# Nanobody changes against a PA14 domain-containing protein

The target was a PA14 domain-containing protein from Hyphomicrobiales: MHRRHAIIALCTLLAAPLSAAAQTPIAGLKPADPQPTADKLAAGLAVNYHFDFTTNISKLNENGKTVGAPITHLEWDMGSGKVLTSDKDDGVQAHIFGFIRFPAPGTYVFEVNSNDGVRLEIGGKKIWEDGDVHADRLSPAIPVAVPSAGLYPIKILYFERKNTATLEVFWALPGGKRSSIPADAIVHLKR

The starting binder was a 118-residue nanobody: QVQLQESGGGLVQAGGSLRLSCAASGYTSSIYAMGWYRQAPGKEREFVAAIDNDGITFYADSVKGRFTISRDNAKNTVYLQMNSLKPEDTAVYYCAAAKVGRDATTYWGQGTQVTVSS

This is the structural model for those sequences.
């Protein structure tokens, strides 16, 4: 009869898990293939709007028929004013899409602040979802394994029901601190 | 398939400057971006700067305004001009070159030591 009591007990007492988000980067992001060439790209992300109320990201109409002006930055603290590039204060559903440029491989860290609901997808992977009606709410730090430099598809589904609106997306470059995503990092196919 | 050779590292006093070079050789026609990472003892490798084939540049916040990345396409060489150096910039600096698409790959140099004395 083998007795291995002491080793197991030490491991269980000292093994406080870190947050899964802090230790397990989201993986399997797919870069655009083929990579869009610069002559086919325009600055900022494309946006389609649907103007109606919703209370959950799962009900958002991704096929909105109103083309908005491009989203040229990802830090929108809009108060009670117009939502993103739309002319509406309330009842706005946005399908924001295009490409994000990663300059290098490595583990990036994302944070998303939203009011109301949001879903962020990059390279075919869901990075964050906070899809209910709520006031400003910041995600945890979300580690994301970027396998190679280049352009990756990005989709942001966002809605604002009433009152104030916020949509902010931040990143940290590998080994760095949280910073703004620069305007040159977001592009879309010319419409 | 791609070989990277760094040069220009060394010892410098705080407030000084260095210029790193990285020359790519071999099959270089499909390189999308080149850049620099650094690693200090006991720390994880961190991104420093990159430039892509469209000339778009990216910088870590810790070096923005002090470091400048540039590229000589005719020589397949990137440069990192490091000004106003601080002891915190002490690290091994690694050049990286990236291919993208179906055969995405990152190539790494052997590294060059930069030491900033106070």
């Amino acid at each position: 009869m083998h007795r291995r009591h002491a080793i197991i007990a030490l491991c269980t007492l000292l093994a406080a898990p870190l947050s899964a988000a802090a230790q397990t980067p989201i993986a399997g992001l797919k870069p655009a293939d083929p990579q869009p060439t610069a002559d086919k790209l325009a600055a900022g992300l494309a946006v389609n709007y649907h103007f109606d109320f919703t209370t959950n990201i799962s009900k958002l109409n991704e096929n909105g028929k109103t083309v908005g002006a491009p989203i040229t930055h990802l830090e929108w603290d809009m108060g009670s004013g117009k939502v993103l590039t739309s002319d509406k204060d309330d009842g706005v559903q946005a399908h924001i899409f295009g490409f994000i440029r990663f300059p290098a491989p490595g583990t990036y860290v994302f944070e998303v602040n939203s009011n109301d609901g949001v879903r962020l997808e990059i390279g075919g992977k869901k990075i964050w979802e906070d899809g209910d009606v709520h006031a400003d709410r910041l995600s945890p730090a979300i580690p994301v394994a970027v396998p190679s430099a280049g352009l990756y598809p990005i989709k942001i589904l966002y809605f604002e029901r009433k009152n104030t609106a916020t949509l902010e997306v931040f990143w940290a470059l590998p080994g760095g601190k949280r910073s703004s995503i620069p305007a040159d990092a977001i592009v879309h196919l010319k419409r | 398939q791609v070989q990277l050779q760094e040069s220009g590292g060394g010892l410098v006093q705080a407030g000084g400057s260095l210029r790193l070079s990285c020359a790519a050789s071999g099959y270089t026609s499909s390189i999308y971006a080149m850049g620099w990472y650094r690693q200090a003892p006991g720390k994880e490798r961190e991104f420093v700067a990159a430039i892509d084939n469209d000339g778009i540049t990216f910088y870590a916040d810790s070096v923005k305004g002090r470091f400048t990345i540039s590229r000589d396409n005719a020589k397949n060489t990137v440069y990192l001009q490091m000004n106003s150096l601080k002891p915190e910039d002490t690290a091994v600096y690694y050049c990286a070159a990236a291919k993208v698409g179906r055969d995405a790959t990152t190539y790494w140099g052997q590294g060059t030591q930069v030491t900033v004395s106070s």

Numbering is sequential along each chain, not an antibody scheme. All structures and binding outcomes here were predicted, with no experimental measurement behind them.

## The site

The site combined strand residues of the target, including R101, L151 and W171, with proline-rich loops. The binder's CDR2 surrounded target R101: D52 and D54 formed salt bridges to it, while I56 and F58 lay against it. Y32 in CDR1 hydrogen-bonded to the same arginine. In CDR3, V100 met target Q35 and A149, and T106 met target P105. Framework residues Y37, E46 and F47 also made contact.

Each mutant was built from and compared with the best design so far, called the template.

## V100H

When modeled, V100H appeared to impair binding. The CDR3 valine had rested against target Q35 and A149, whereas the histidine mutant could not be placed reliably. The polar ring may have fitted poorly there.

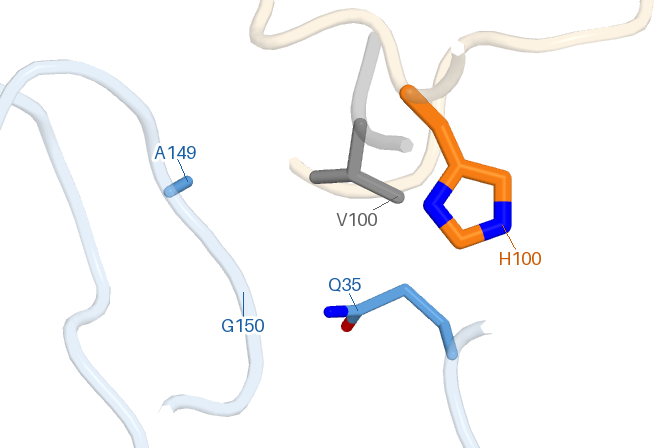
V100H overlaid on the earlier pose near target Q35, A149 and G150, with the old side chain gray, the new one orange and target residues blue. These views use one predicted model apiece and draw its polar contacts as dashes; a bond that most other predictions lack is treated as absent in the text.

## A98F+K99E

Set against the template, A98F+K99E was predicted to be superior. In CDR3, A98 had only grazed target A149, but F98 lay against target A104 and P105, a nonpolar surface suited to an aromatic ring. E99 brushed target S148 and A149, where the lysine had made no lasting contact.

The pose shifted: binder G101 gained a backbone hydrogen bond to target S148, Y32 lost its bond to target R101, and Y37 left target A104 and P105. Neither change could be credited alone. This mutant became the template.

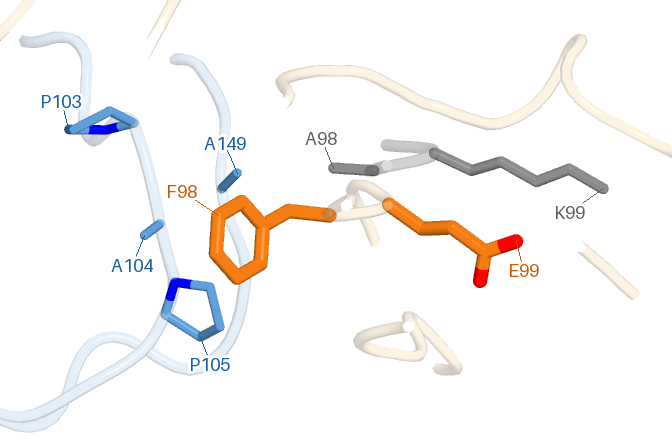
A98F+K99E beside target P103, A104, P105 and A149.

## F58L+F98L

Carrying F58L+F98L, the binder formed a far weaker predicted interaction, with no dependable pose. F58 had covered target R101, P103, W171 and P182, and F98 had covered target A104 and P105. Leucine is smaller and lacks a flat face, which plausibly cost packing at one or both sites.

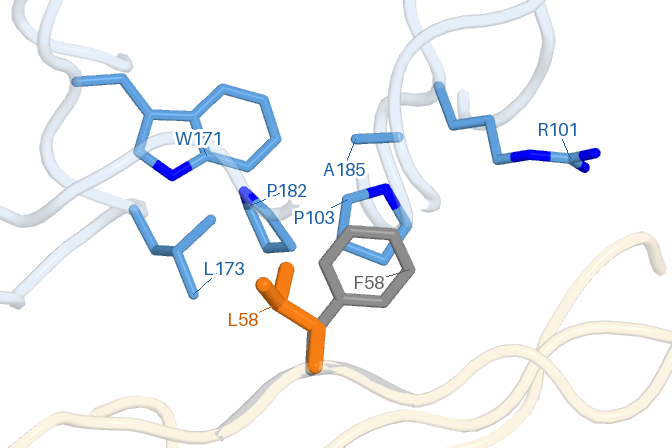
F58L overlaid on the earlier pose near target R101, P103 and W171.

## Y32F

Tighter binding was computed for Y32F, which became the template. Both rings lay against target A149 and G150. The tyrosine had already lost its hydrogen bond, so its hydroxyl may have been dispensable, although the unchanged contacts did not explain the gain.

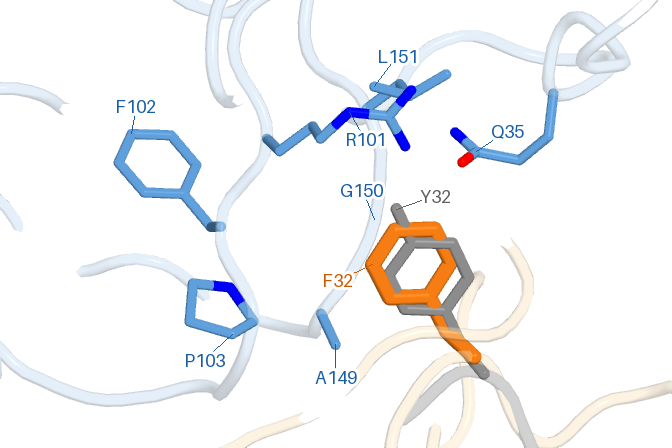
Y32F near target R101, A149, G150 and L151.

## R102D

For R102D, the prediction was improved binding. Neither residue at this CDR3 position held a lasting target contact, but binder V100 gained target P31 and binder A104 gained target S148. The charge reversal may have acted indirectly, through loop shape or electrostatics. It was carried forward.

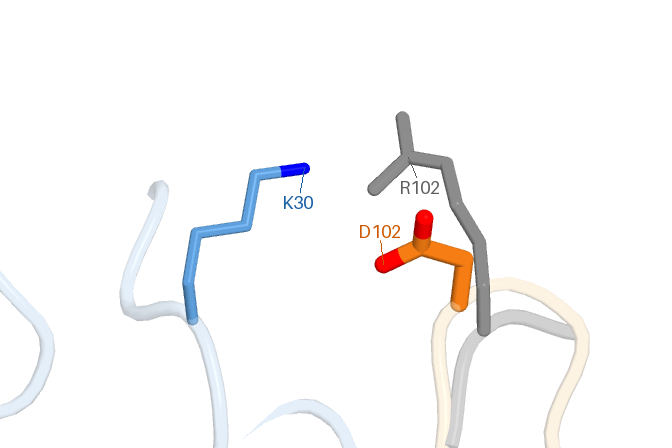
R102D with target K30.

## D52H+D54A

According to the prediction, D52H+D54A bound far worse than the template. It removed both carboxylates that had paired with target R101, and no reliable pose emerged. Losing that charge pairing was the likely cause, though the two changes were not separated.

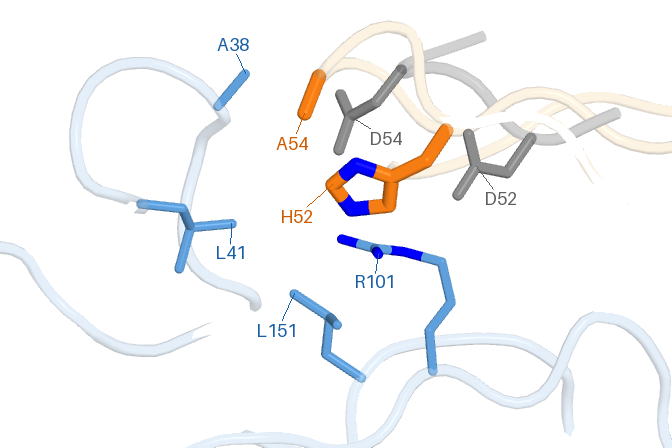
D52H+D54A with target A38, L41, R101 and L151.

## T106D

In the model, T106D left binding essentially unaffected. Threonine and aspartate both merely skimmed target P105. Binder A33 gained target P103, while V100 lost target P31 and binder A104 lost target S148. The template was kept.

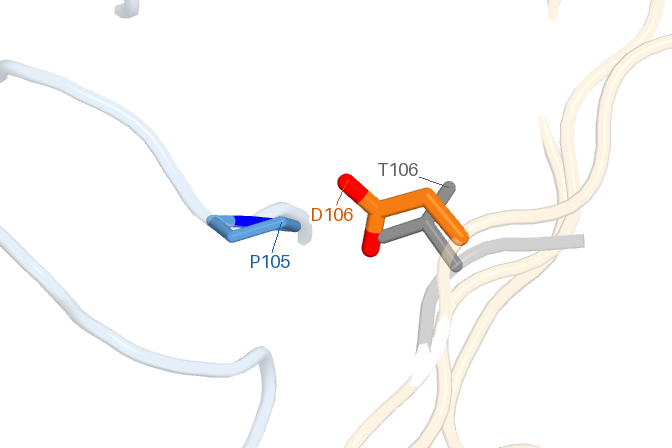
T106D beside target P105.

## I56F+T106I

Against the template, I56F+T106I had far inferior predicted binding. F56 kept the isoleucine's contacts with target R101 and D184, and I106 settled more fully against target P105. However, V100 lost target A149 and binder A104 lost target S148. The added bulk may have disturbed the fit, but neither change could be singled out.

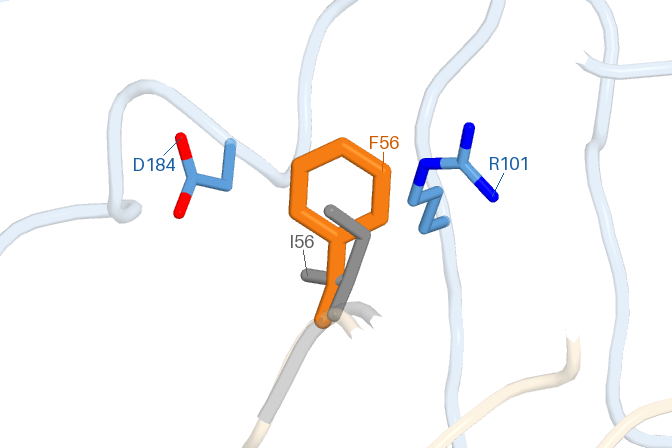
I56F beside target R101 and D184.

## V100P

With V100P, the modeled interaction was far weaker. Valine had reached target P31, Q35 and A149, while proline kept only Q35. Binder A104 also lost target S148. Proline restricts the backbone and may have made CDR3 harder to seat in this template.

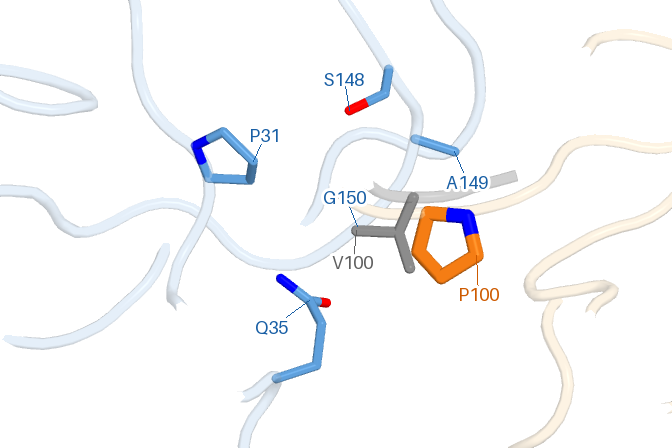
V100P near target P31, Q35, S148 and A149.

## N53R+V100P

The computation for N53R+V100P gave tighter binding. N53 in CDR2 had made no lasting contact, but the longer R53 hydrogen-bonded to the backbone of target P36. P100 again touched only target Q35, and binder A104 again lost target S148, while F98 gained target A149.

Because V100P alone had fared badly on the same template, the rescue could be assigned to N53R, probably through its new bond. Both changes were carried forward.

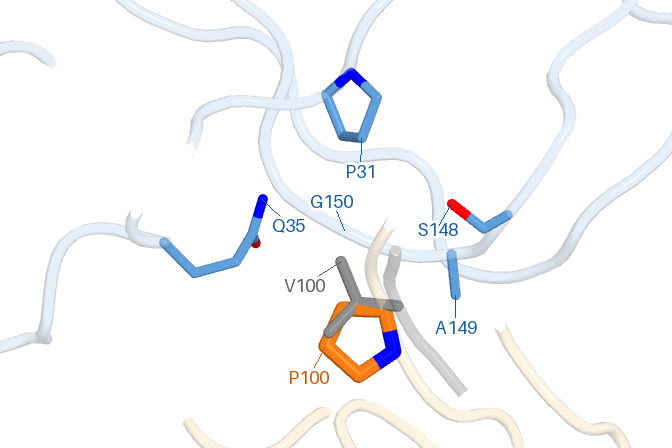
V100P in the double mutant, near target P31, Q35, S148 and A149.

## F58Y

Predicted binding for F58Y was greatly weakened, and the pose became uncertain. F58 had nestled against target R101, P103 and W171. That pocket may have had neither room nor a hydrogen-bond partner for the added hydroxyl.

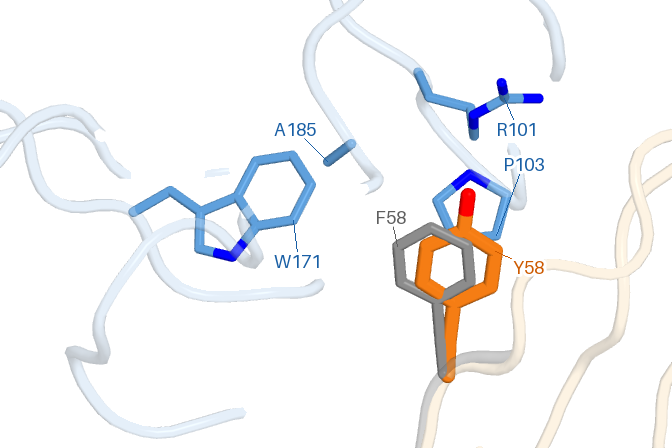
F58Y overlaid on the earlier pose near target R101, P103, W171 and A185.

## P100Y

P100Y was predicted to bind worse than the template. The tyrosine gave up proline's contact with target Q35 and only grazed target A149, while F32 lost target L151. Together with V100H, this suggested that large rings suited position 100 poorly.

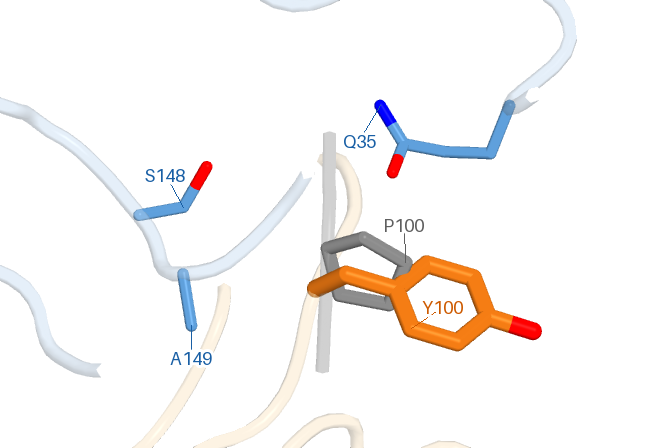
P100Y near target Q35, S148 and A149.

## F32Y+T106D

When modeled, F32Y+T106D appeared to enhance binding, and it became the template. The restored Y32 kept target A149 and G150 but lacked phenylalanine's contact with L151. D106 still only skimmed target P105, and F58 gained target A185.

These small differences did not clearly explain the gain. Earlier, phenylalanine had been favored at 32 and T106D had been neutral, so their effects seemed to depend on context.

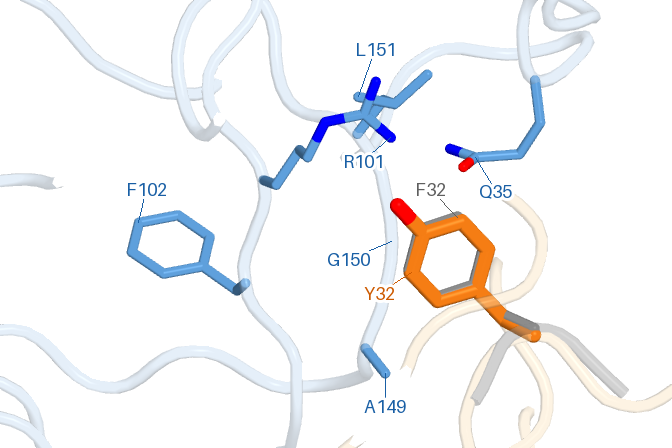
F32Y near target R101, A149, G150 and L151.

## G101R

Compared with the template, G101R was about equal in predicted binding and was not kept. Glycine's backbone hydrogen bond to target S148 gave way to glancing contacts with target P31 and S148. Binder Y32 gained target L151 and D102 gained target P31 and P147, while F58 lost target A185. These shifts may have canceled out.

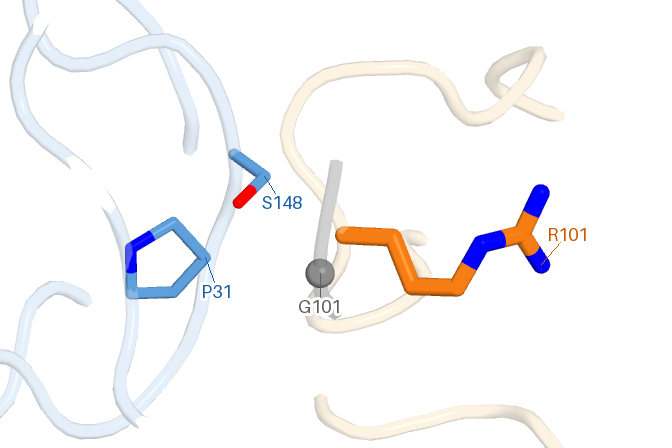
Binder G101R near target P31 and S148.

## D52E+G101F

Carrying D52E+G101F, the binder formed a far weaker modeled interaction. E52 retained the salt bridge to target R101, and F101 retained the backbone bond to target S148. Yet R53 lost its bond to target P36, and D54 no longer lay against target R101. The longer glutamate may have displaced its neighbors, though the phenylalanine could also have contributed.

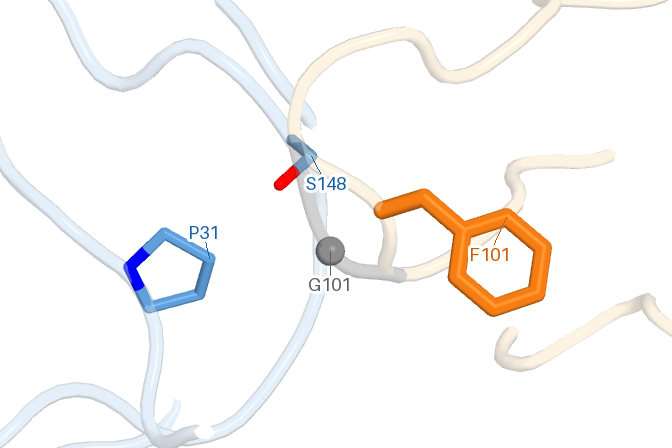
G101F near target P31 and S148.

## G101S

Essentially unaltered binding was computed for G101S, so the template stayed. Serine preserved the backbone bond to target S148. As with G101R, Y32 gained target L151, D102 gained target P31 and P147, and F58 lost target A185.

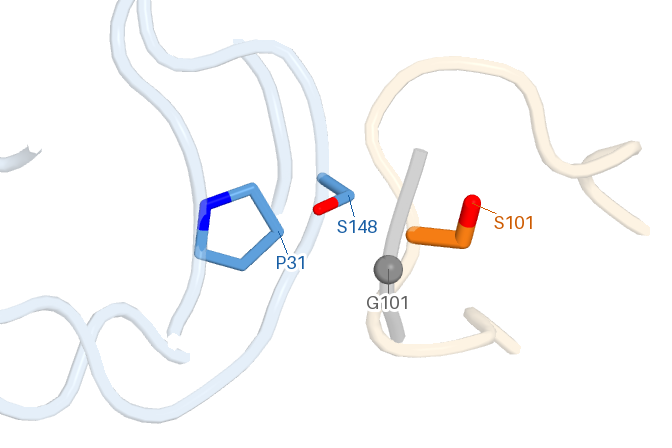
G101S near target P31 and S148.

## The resulting design

The best design was the F32Y+T106D mutant, which differed from the start by N53R+A98F+K99E+V100P+R102D+T106D. Its interface was modeled with confidence, and its predicted binding was far better than that of the starting nanobody.

Its sequence was: QVQLQESGGGLVQAGGSLRLSCAASGYTSSIYAMGWYRQAPGKEREFVAAIDRDGITFYADSVKGRFTISRDNAKNTVYLQMNSLKPEDTAVYYCAAFEPGDDATDYWGQGTQVTVSS

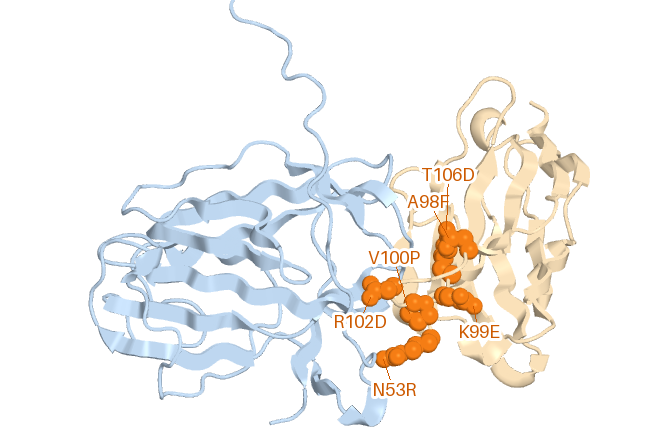
The final complex, with the target pale blue, the binder pale orange and side chains that differ from the start as orange spheres.

## What this target wants

The predictions favored a CDR2 built around target R101, with aspartates at 52 and 54, isoleucine at 56, and phenylalanine at 58 reaching target P103 and W171. Arginine at 53 added a bond to the backbone of target P36.

The favored designs also placed phenylalanine at 98 against target A104 and P105, and an aromatic ring at 32 against target A149 and G150. Position 100 suited a compact nonpolar residue, with proline succeeding only alongside R53. Aspartate was preferred to arginine at 102, and position 101 accepted glycine, serine or arginine.

The predictions argued against tyrosine at 58, large rings at 100, and proline at 100 without R53. Every mutant that altered D52, D54, I56 or F58 fared far worse, so although most of those changes came in pairs, that group appeared best left intact.